The binder covers a largely hydrophobic patch on a phosphopantetheine attachment site domain from Alteromonadales. Helices and the loops between them form this surface, and acidic residues sit around its rim.

Target sequence: MNLEIQLKTILKNVLNQNTNHFTLQSPLLGEYAELDSMGIMSLLMQIESDLKIDINAINLTAETFETFGSLLQNIQFSLSHIDSAA

Starting minibinder, 81 residues: SRILRIAKKVAVIRVEQFERNGSPEEADRWIQDFYRALIGALEEVLEEAGPLLSEEEIEELKREFRELYREFVEAVERIAS

The two are predicted to dock like this:
């Protein structure tokens, strides 16, 4: 399944609104009231469970969450480099 | 616990967001927001795993959550000062 589509679906659930229109430049952090501490926690839990990523292996900062693109690219980078960790 | 590890990541993200975009007068709101997320997370852990935990393990878990909360408060207040 396409990672971009999967992430938009997760965000749709967390933000309670349609995310089909998101682009790499679509802002996230500070843009949605739903993306508060509880929303970010829910988002990370869903990313871990749905995408099967160890959140501890990802460098997560406020910069990571600035846009849909920065979040997507961070996840893509982490997935491509997990196999190199022994 | 998995939920505690995720809560620690949330703390880092929210402290940095406050540093970049928050104002000192909003500090209490950001602290209350994080507190609500922590309490919800702790309740969920206790609801799922609580029957499997001893009294001592529950107190240790509560202490870890309180410590994370205190660290978050200290960080936000330092930025707001």
């Amino acid at each position: 399944m396409n990672l971009e589509i999967q992430l938009k679906t997760i965000l749709k659930n967390v933000l309670n609104q349609n995310t089909n229109h998101f682009t790499l430049q679509s802002p996230l952090l500070g843009e949605y009231a739903e993306l508060d501490s509880m929303g970010i926690m829910s988002l990370l839990m869903q990313i871990e469970s749905d995408l099967k990523i160890d959140i501890n292996a990802i460098n997560l900062t406020a910069e990571t969450f600035e846009t849909f693109g920065s979040l997507l690219q961070n996840i893509q980078f982490s997935l491509s480099h997990i196999d190199s960790a022994a | 616990s998995r939920i505690l590890r995720i809560a620690k990541k949330v703390a880092v993200i929210r402290v940095e967001q406050f540093e970049r975009n928050g104002s000192p007068e909003e500090a209490d709101r950001w602290i209350q927001d994080f507190y609500r997320a922590l309490i919800g997370a702790l309740e969920e852990v206790l609801e799922e795993a609580g029957p499997l935990l001893s009294e001592e393990e529950i107190e240790e878990l509560k202490r870890e959550f309180r410590e994370l909360y205190r660290e978050f408060v200290e960080a936000v207040e330092r930025i707001a000062s």

The binder's first helix lies across the patch, presenting I6, V10 and I13 to a surface that includes target I40, M41, L44, L60 and F65. Its second helix meets target S37, M38 and M41. All structures and effects described here come from computation, and none from experiment. Each candidate is compared with the parent sequence, the best design up to that point, and every mutation is in the binder.

The first candidate is I13T, in the first helix, where the isoleucine nestles among target I40, L60, T61 and F65. It underperforms by a wide margin in silico. Of those partners threonine keeps only F65, and binder R14 loses touch with target I40. A smaller, more polar side chain probably leaves this hydrophobic hollow underfilled.

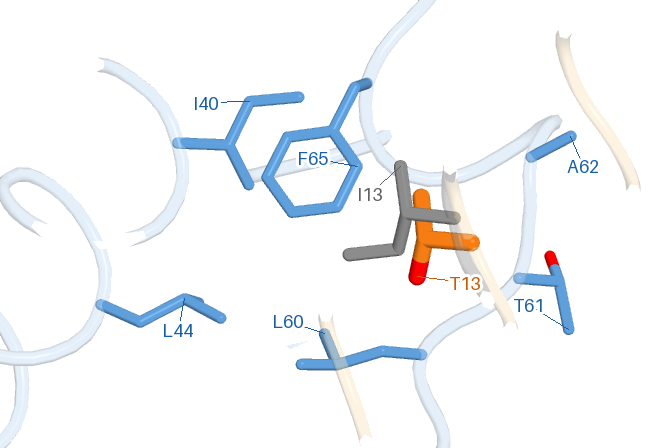
I13T near target I40, L60, T61 and F65, with the old side chain gray, the new one orange and target residues blue. Here and below, any dashes link polar atoms that lie close in one sampled model; the text counts only contacts that most of the models share.

R2K and V10Y come next. R2 forms a salt bridge with target E48, while V10 rests against target S37, I40 and M41. The pair is predicted to destabilize the complex severely, and no reliable binding arrangement emerges. Lysine preserves the charge, so the likelier cause is a tyrosine too large for the valine's space, though the mutations are not tested separately.

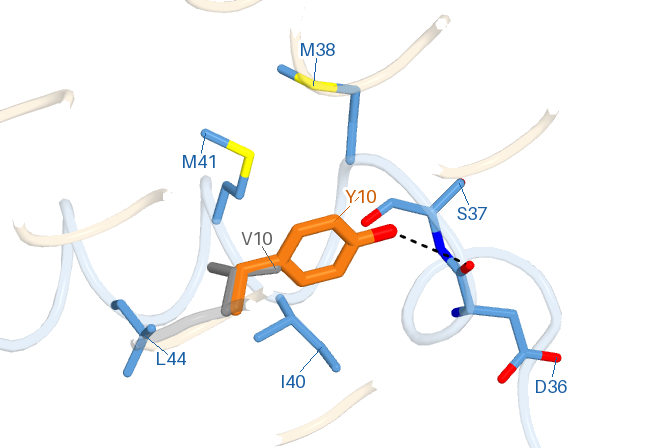
V10Y beside target S37, I40 and M41.

R5G removes a first-helix side chain that leans on target N56. This candidate outperforms the starting design in silico and becomes the parent sequence. Glycine only grazes N56, but binder R2 gains a backbone hydrogen bond with that residue, and binder I3 reaches target M45. Although glycine usually weakens a helix, removing bulk here may let the helix's end settle closer to the target.

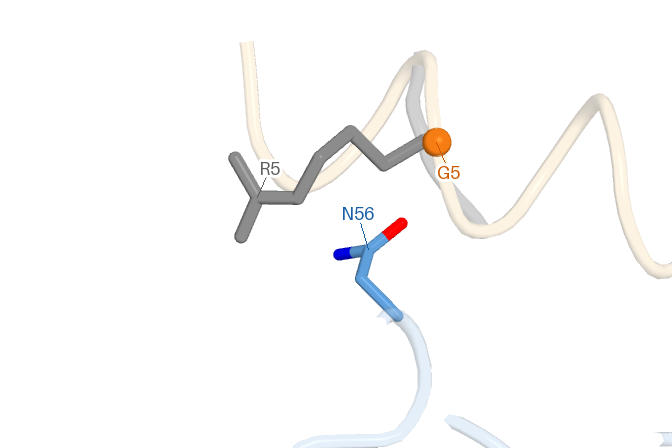
R5G next to target N56.

I6R and A37W alter both helices. In the parent sequence, I6 contacts target L44 and I55, and A37 lies against target S37 and M38. Together the mutations are expected to hurt badly. The binder can no longer be placed with confidence. A charge among hydrophobic residues or a large ring in an alanine's space could each account for this.

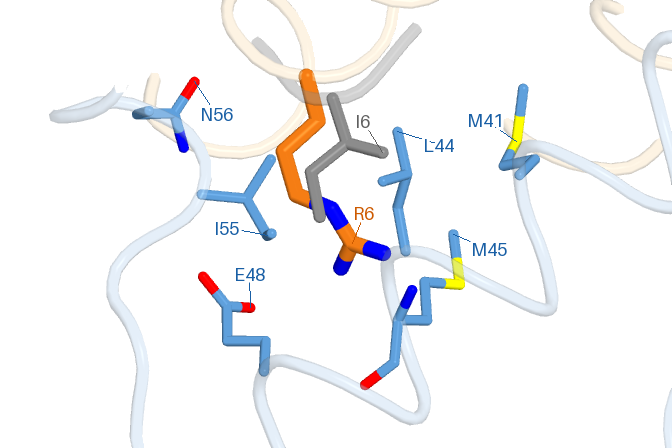
I6R, overlaid on the earlier design's pose, near target M41, L44 and I55.

E16M and R20N change two polar residues late in the first helix. E16 hydrogen bonds to the backbone of target A62, and R20 forms a salt bridge with target E66. The combination is predicted to be tolerated, without gain, so the parent sequence stays. Methionine lies against target T61, while asparagine finds no lasting partner. Either the lost bonds contribute little or the new packing offsets them.

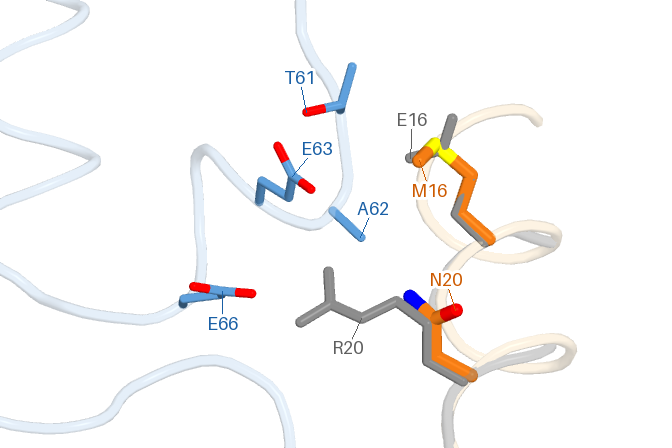
E16M and R20N with target T61, A62, E63 and E66.

The next candidate combines E16Q with N21E. E16 has its bond to the target A62 backbone, whereas N21 makes no sustained contact. The pair is predicted to be advantageous, and both mutations join R5G in the parent sequence. Glutamine keeps the bond and adds contact with target T61, while E21 brushes target L29 and G30. Either could contribute, and this comparison cannot divide the credit.

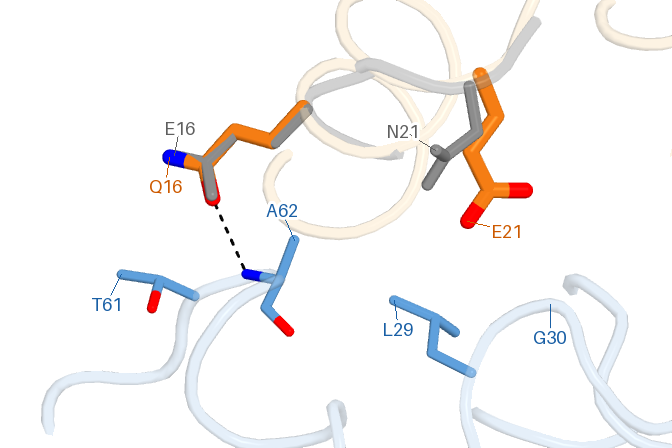
E16Q and N21E with target L29, G30, T61 and A62.

F34Y adds a hydroxyl to a second-helix ring that only skims target S37. The candidate performs on a par with the parent sequence in silico and is not kept. Tyrosine is just as peripheral, and binder I6 loses contact with target M41. The hydroxyl apparently finds nothing useful to do.

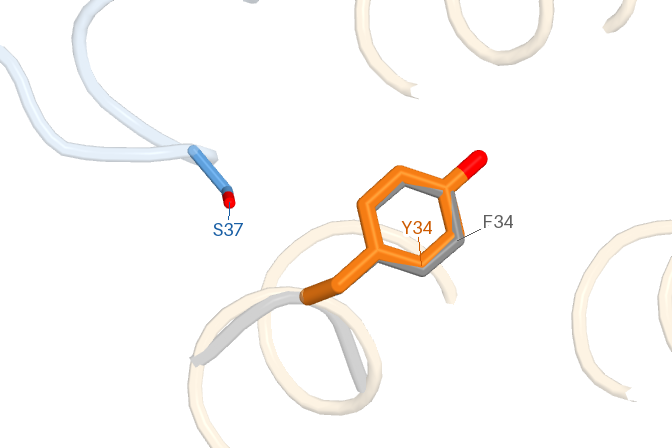
F34Y near target S37.

I3F places an aromatic ring early in the first helix, where isoleucine touches target M45. It is expected neither to help nor to hurt. Phenylalanine meets the same methionine, while binder A7 loses contact with target M41. This position seems to have room for a larger hydrophobic group without rewarding it.

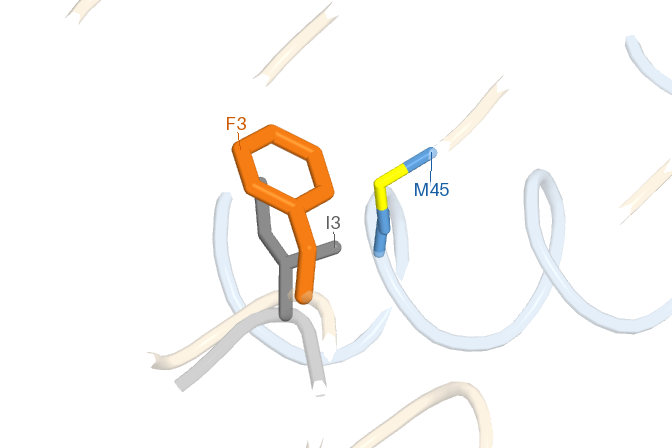
I3F against target M45.

R2N is paired with V12F. R2 has a salt bridge to target E48 and a backbone hydrogen bond with target N56, and V12 lies at the edge of target L60. Predicted stability is essentially unchanged. Asparagine gives up E48 but hydrogen bonds to N56, phenylalanine grazes target L60 and T61, and binder Q16 gains contact with target A62. The salt bridge therefore looks replaceable, at least in this combination.

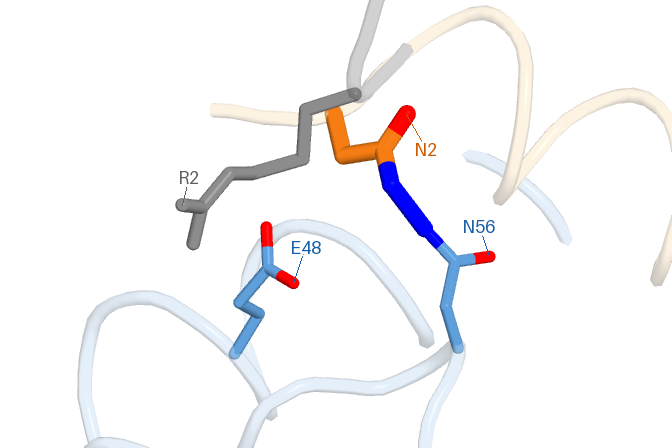
R2N with target E48 and N56.

D33N and F34R change neighbors in the second helix. D33 hydrogen bonds to the side chain and backbone of target S37, despite the like charge of target D36 nearby, and F34 scarcely reaches S37. The candidate is predicted to be highly damaging, and it yields no dependable model of the complex. Asparagine would relieve the repulsion but cannot accept hydrogen bonds as a carboxylate does. Alternatively, replacing the ring with a charge may disturb the binder's own fold.

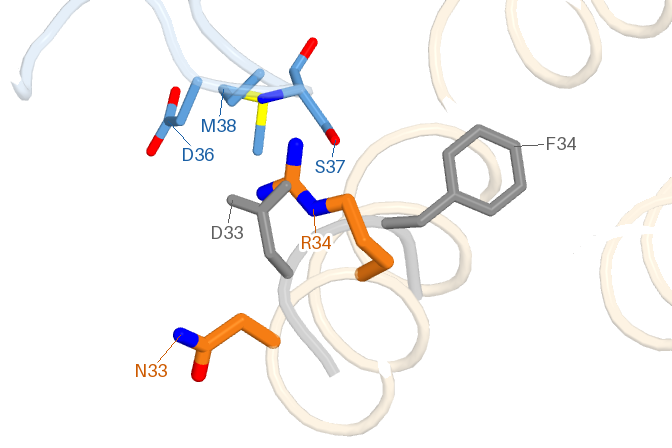
D33N and F34R, overlaid on the earlier design's pose, near target D36, S37 and M38.

V10Y returns, this time with Q16H. V10 sits against target S37, I40 and M41, and Q16 contacts target T61 and the A62 backbone. In silico the pair falls far below the parent sequence. Once more the binder's placement is uncertain. Two different partner mutations giving the same result strengthen the inference that position 10 lacks room for tyrosine, although neither candidate isolates it.

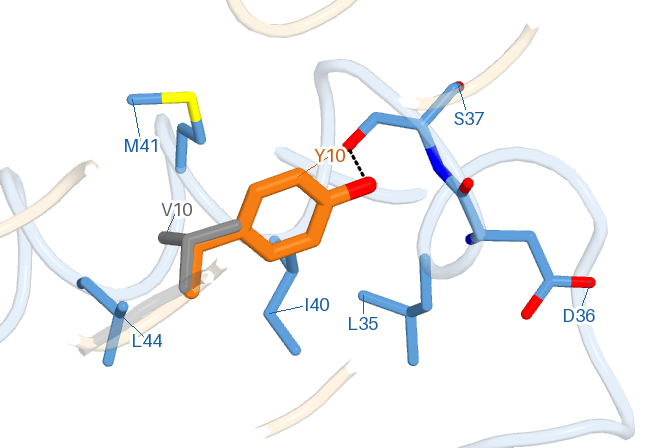
V10Y among target S37, I40, M41 and L44.

I3M and V12R replace residues that touch target M45 and, faintly, target L60. Both are predicted to be tolerated as a pair, with no advantage. Methionine spans target M41 and M45, and arginine hydrogen bonds to target N59, but binder I6 and A7 both lose M41. The candidate seems to trade some contacts for others.

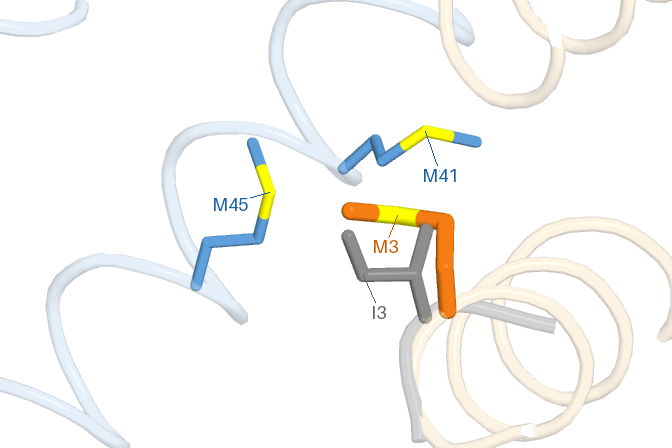
I3M with target M41 and M45.

R36Y changes a second-helix residue at the fringe of target M38. The modelled complex is about as stable as before. Tyrosine remains equally marginal, and binder I6 again loses target M41. This side chain probably lies too far out for its chemistry to matter much.

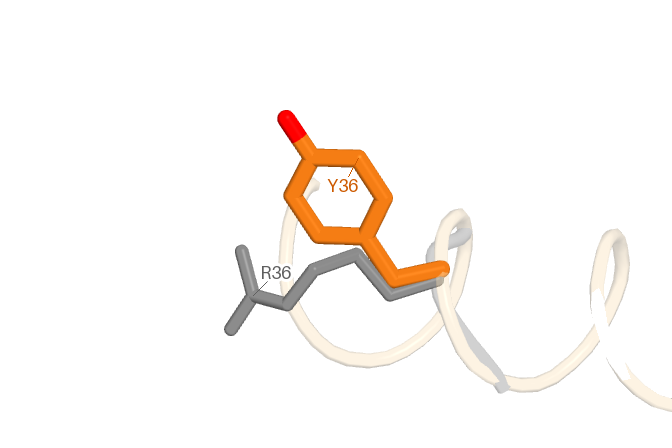
R36Y, with no target residue close enough to be drawn.

Q17N shortens a first-helix side chain that rests on target L29. The mutation is predicted to destabilize the complex. Asparagine still reaches L29, but binder I6 and A7 lose target M41. Those losses also occur in a neutral candidate, so the contacts do not fully explain the result. Asparagine's shorter reach or poorer helix propensity may be responsible.

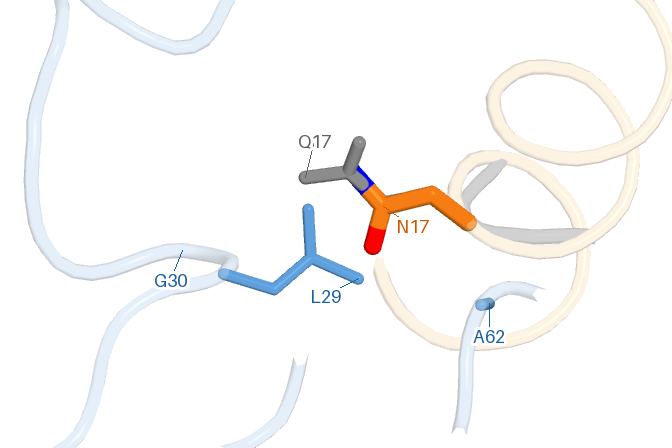
Q17N near target L29, G30 and A62.

R29A trims a second-helix arginine that has no lasting contact with the target. It makes no appreciable difference in silico. Alanine has no partner either, as suits a position outside the interface.

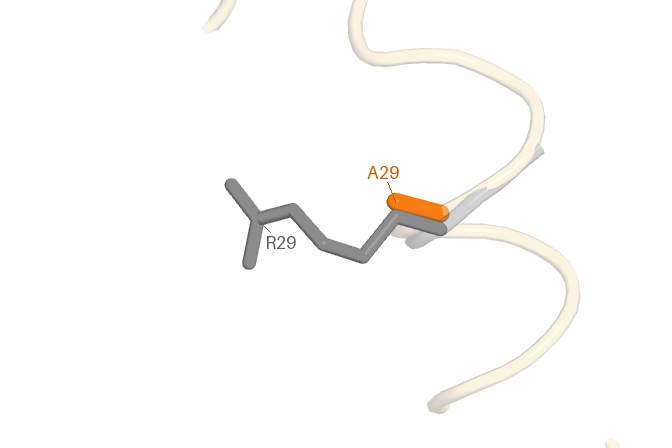
R29A, with no target residue within drawing range.

E21F and A37I add hydrophobic bulk. E21 lightly touches target L29 and G30, and A37 contacts target S37 and M38. The pair is expected to hurt. Phenylalanine lies more fully against L29 and G30, isoleucine keeps the alanine's partners, and new hydrogen bonds form with target L35 and N56. However, binder I3, A7 and Q16 lose target M45, M41 and T61, respectively. The added bulk may shift the binder into a poorer fit, and either mutation could be the cause.

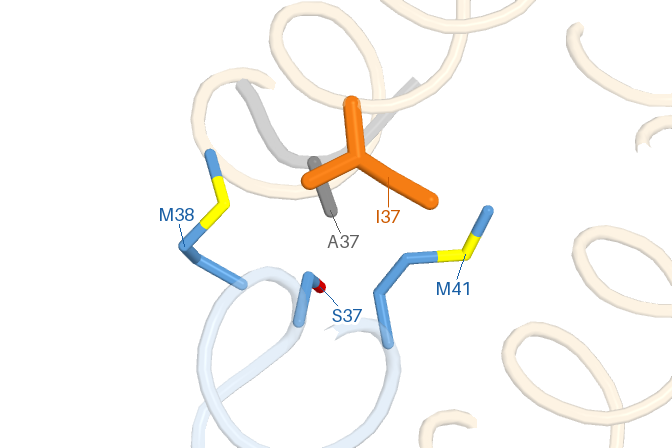
A37I against target S37, M38 and M41.

G5L and I13M follow. G5 is only just in contact with target N56, and I13 fills the hollow at target I40, L60, T61 and F65. This candidate is predicted to be very damaging. Leucine presses against N56 and methionine retains the isoleucine's partners, but binder A7, K9 and Q16 lose target M41, N56 and T61, respectively. Renewed bulk at position 5 may undo the benefit of glycine, and flexible methionine may fill the hollow less snugly.

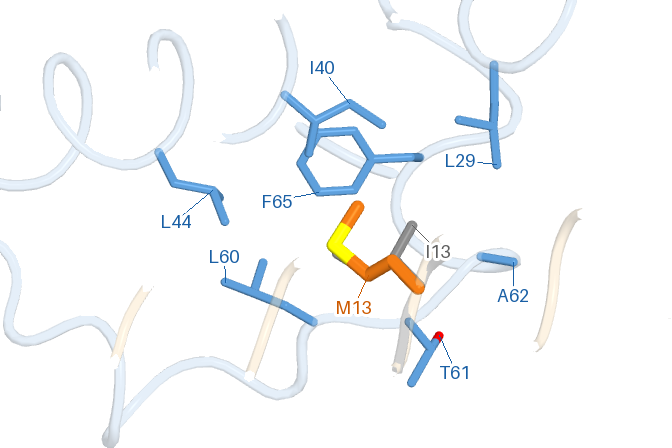
I13M among target I40, L60, T61 and F65.

I13L is combined with R36L, so that leucine replaces both the occupant of that hollow and the arginine skirting target M38. The candidate underperforms in silico. L13 keeps target I40, T61 and F65 but exchanges L60 for A62, and binder K9 also loses L60. L36 stays marginal. Since position 36 accepts tyrosine, the altered branching at position 13 is the likelier cause.

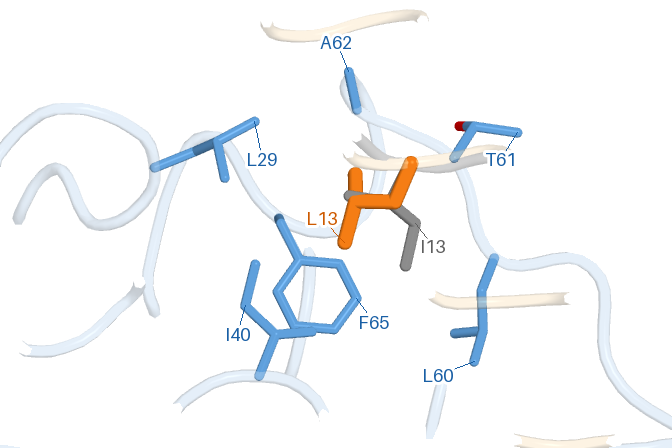
I13L with target I40, L60, T61, A62 and F65.

Q16E restores the original glutamate, alongside L52R in the second helix. Q16 contacts target T61 and the A62 backbone, and L52 has no persistent target partner. The pair is predicted to be tolerated, without improvement. Glutamate keeps both of the glutamine's interactions, and arginine makes none that last. This suggests that the earlier gain owes more to N21E than to E16Q, although L52R prevents a clean comparison.

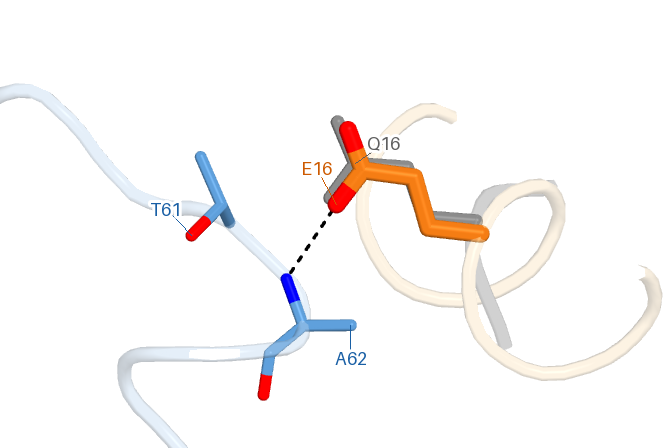
Q16E beside target T61 and A62.

The best design overall carries R5G, E16Q and N21E. It outperforms the starting design by a wide margin in silico, and its interface is predicted with confidence.

Final sequence: SRILGIAKKVAVIRVQQFEREGSPEEADRWIQDFYRALIGALEEVLEEAGPLLSEEEIEELKREFRELYREFVEAVERIAS

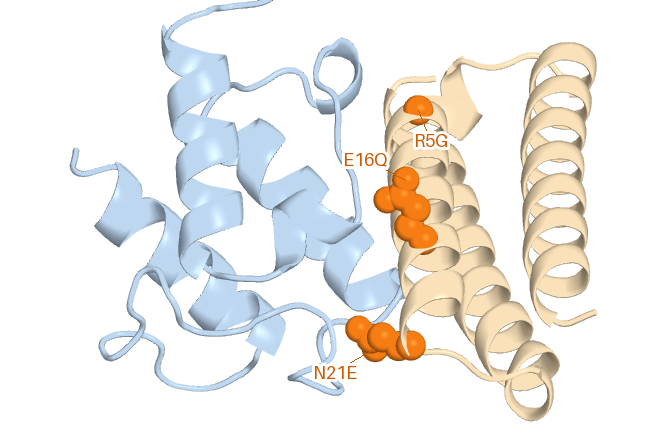
The final complex, with the target pale blue, the binder pale orange and the side chains that differ from the start as orange spheres.

Against this target, the predictions favor a helix with closely fitted aliphatic side chains: isoleucine at binder position 6 against target M41, L44 and I55, valine at 10 against target S37, I40 and M41, and isoleucine at 13 in the hollow at target I40, L60, T61 and F65. Every candidate that alters one of these fares worse, though only I13T is tested alone. The predictions also favor glycine at 5 beside target N56, glutamine over asparagine at 17 against target L29, and glutamate at 21 with either glutamine or glutamate at 16. In the second helix they support keeping D33 and a small residue at 37 facing target S37, with an aromatic ring at 34, though the evidence for these comes mainly from paired mutations.

Binder positions 2, 3, 12, 20, 29, 36 and 52 appear more permissive, and the salt bridges to target E48 and E66 seem replaceable. The changes to avoid, on these predictions, are charge or polarity in the hydrophobic center, large rings at 10 or 37, renewed bulk at 5, and reshaping the side chain at 13.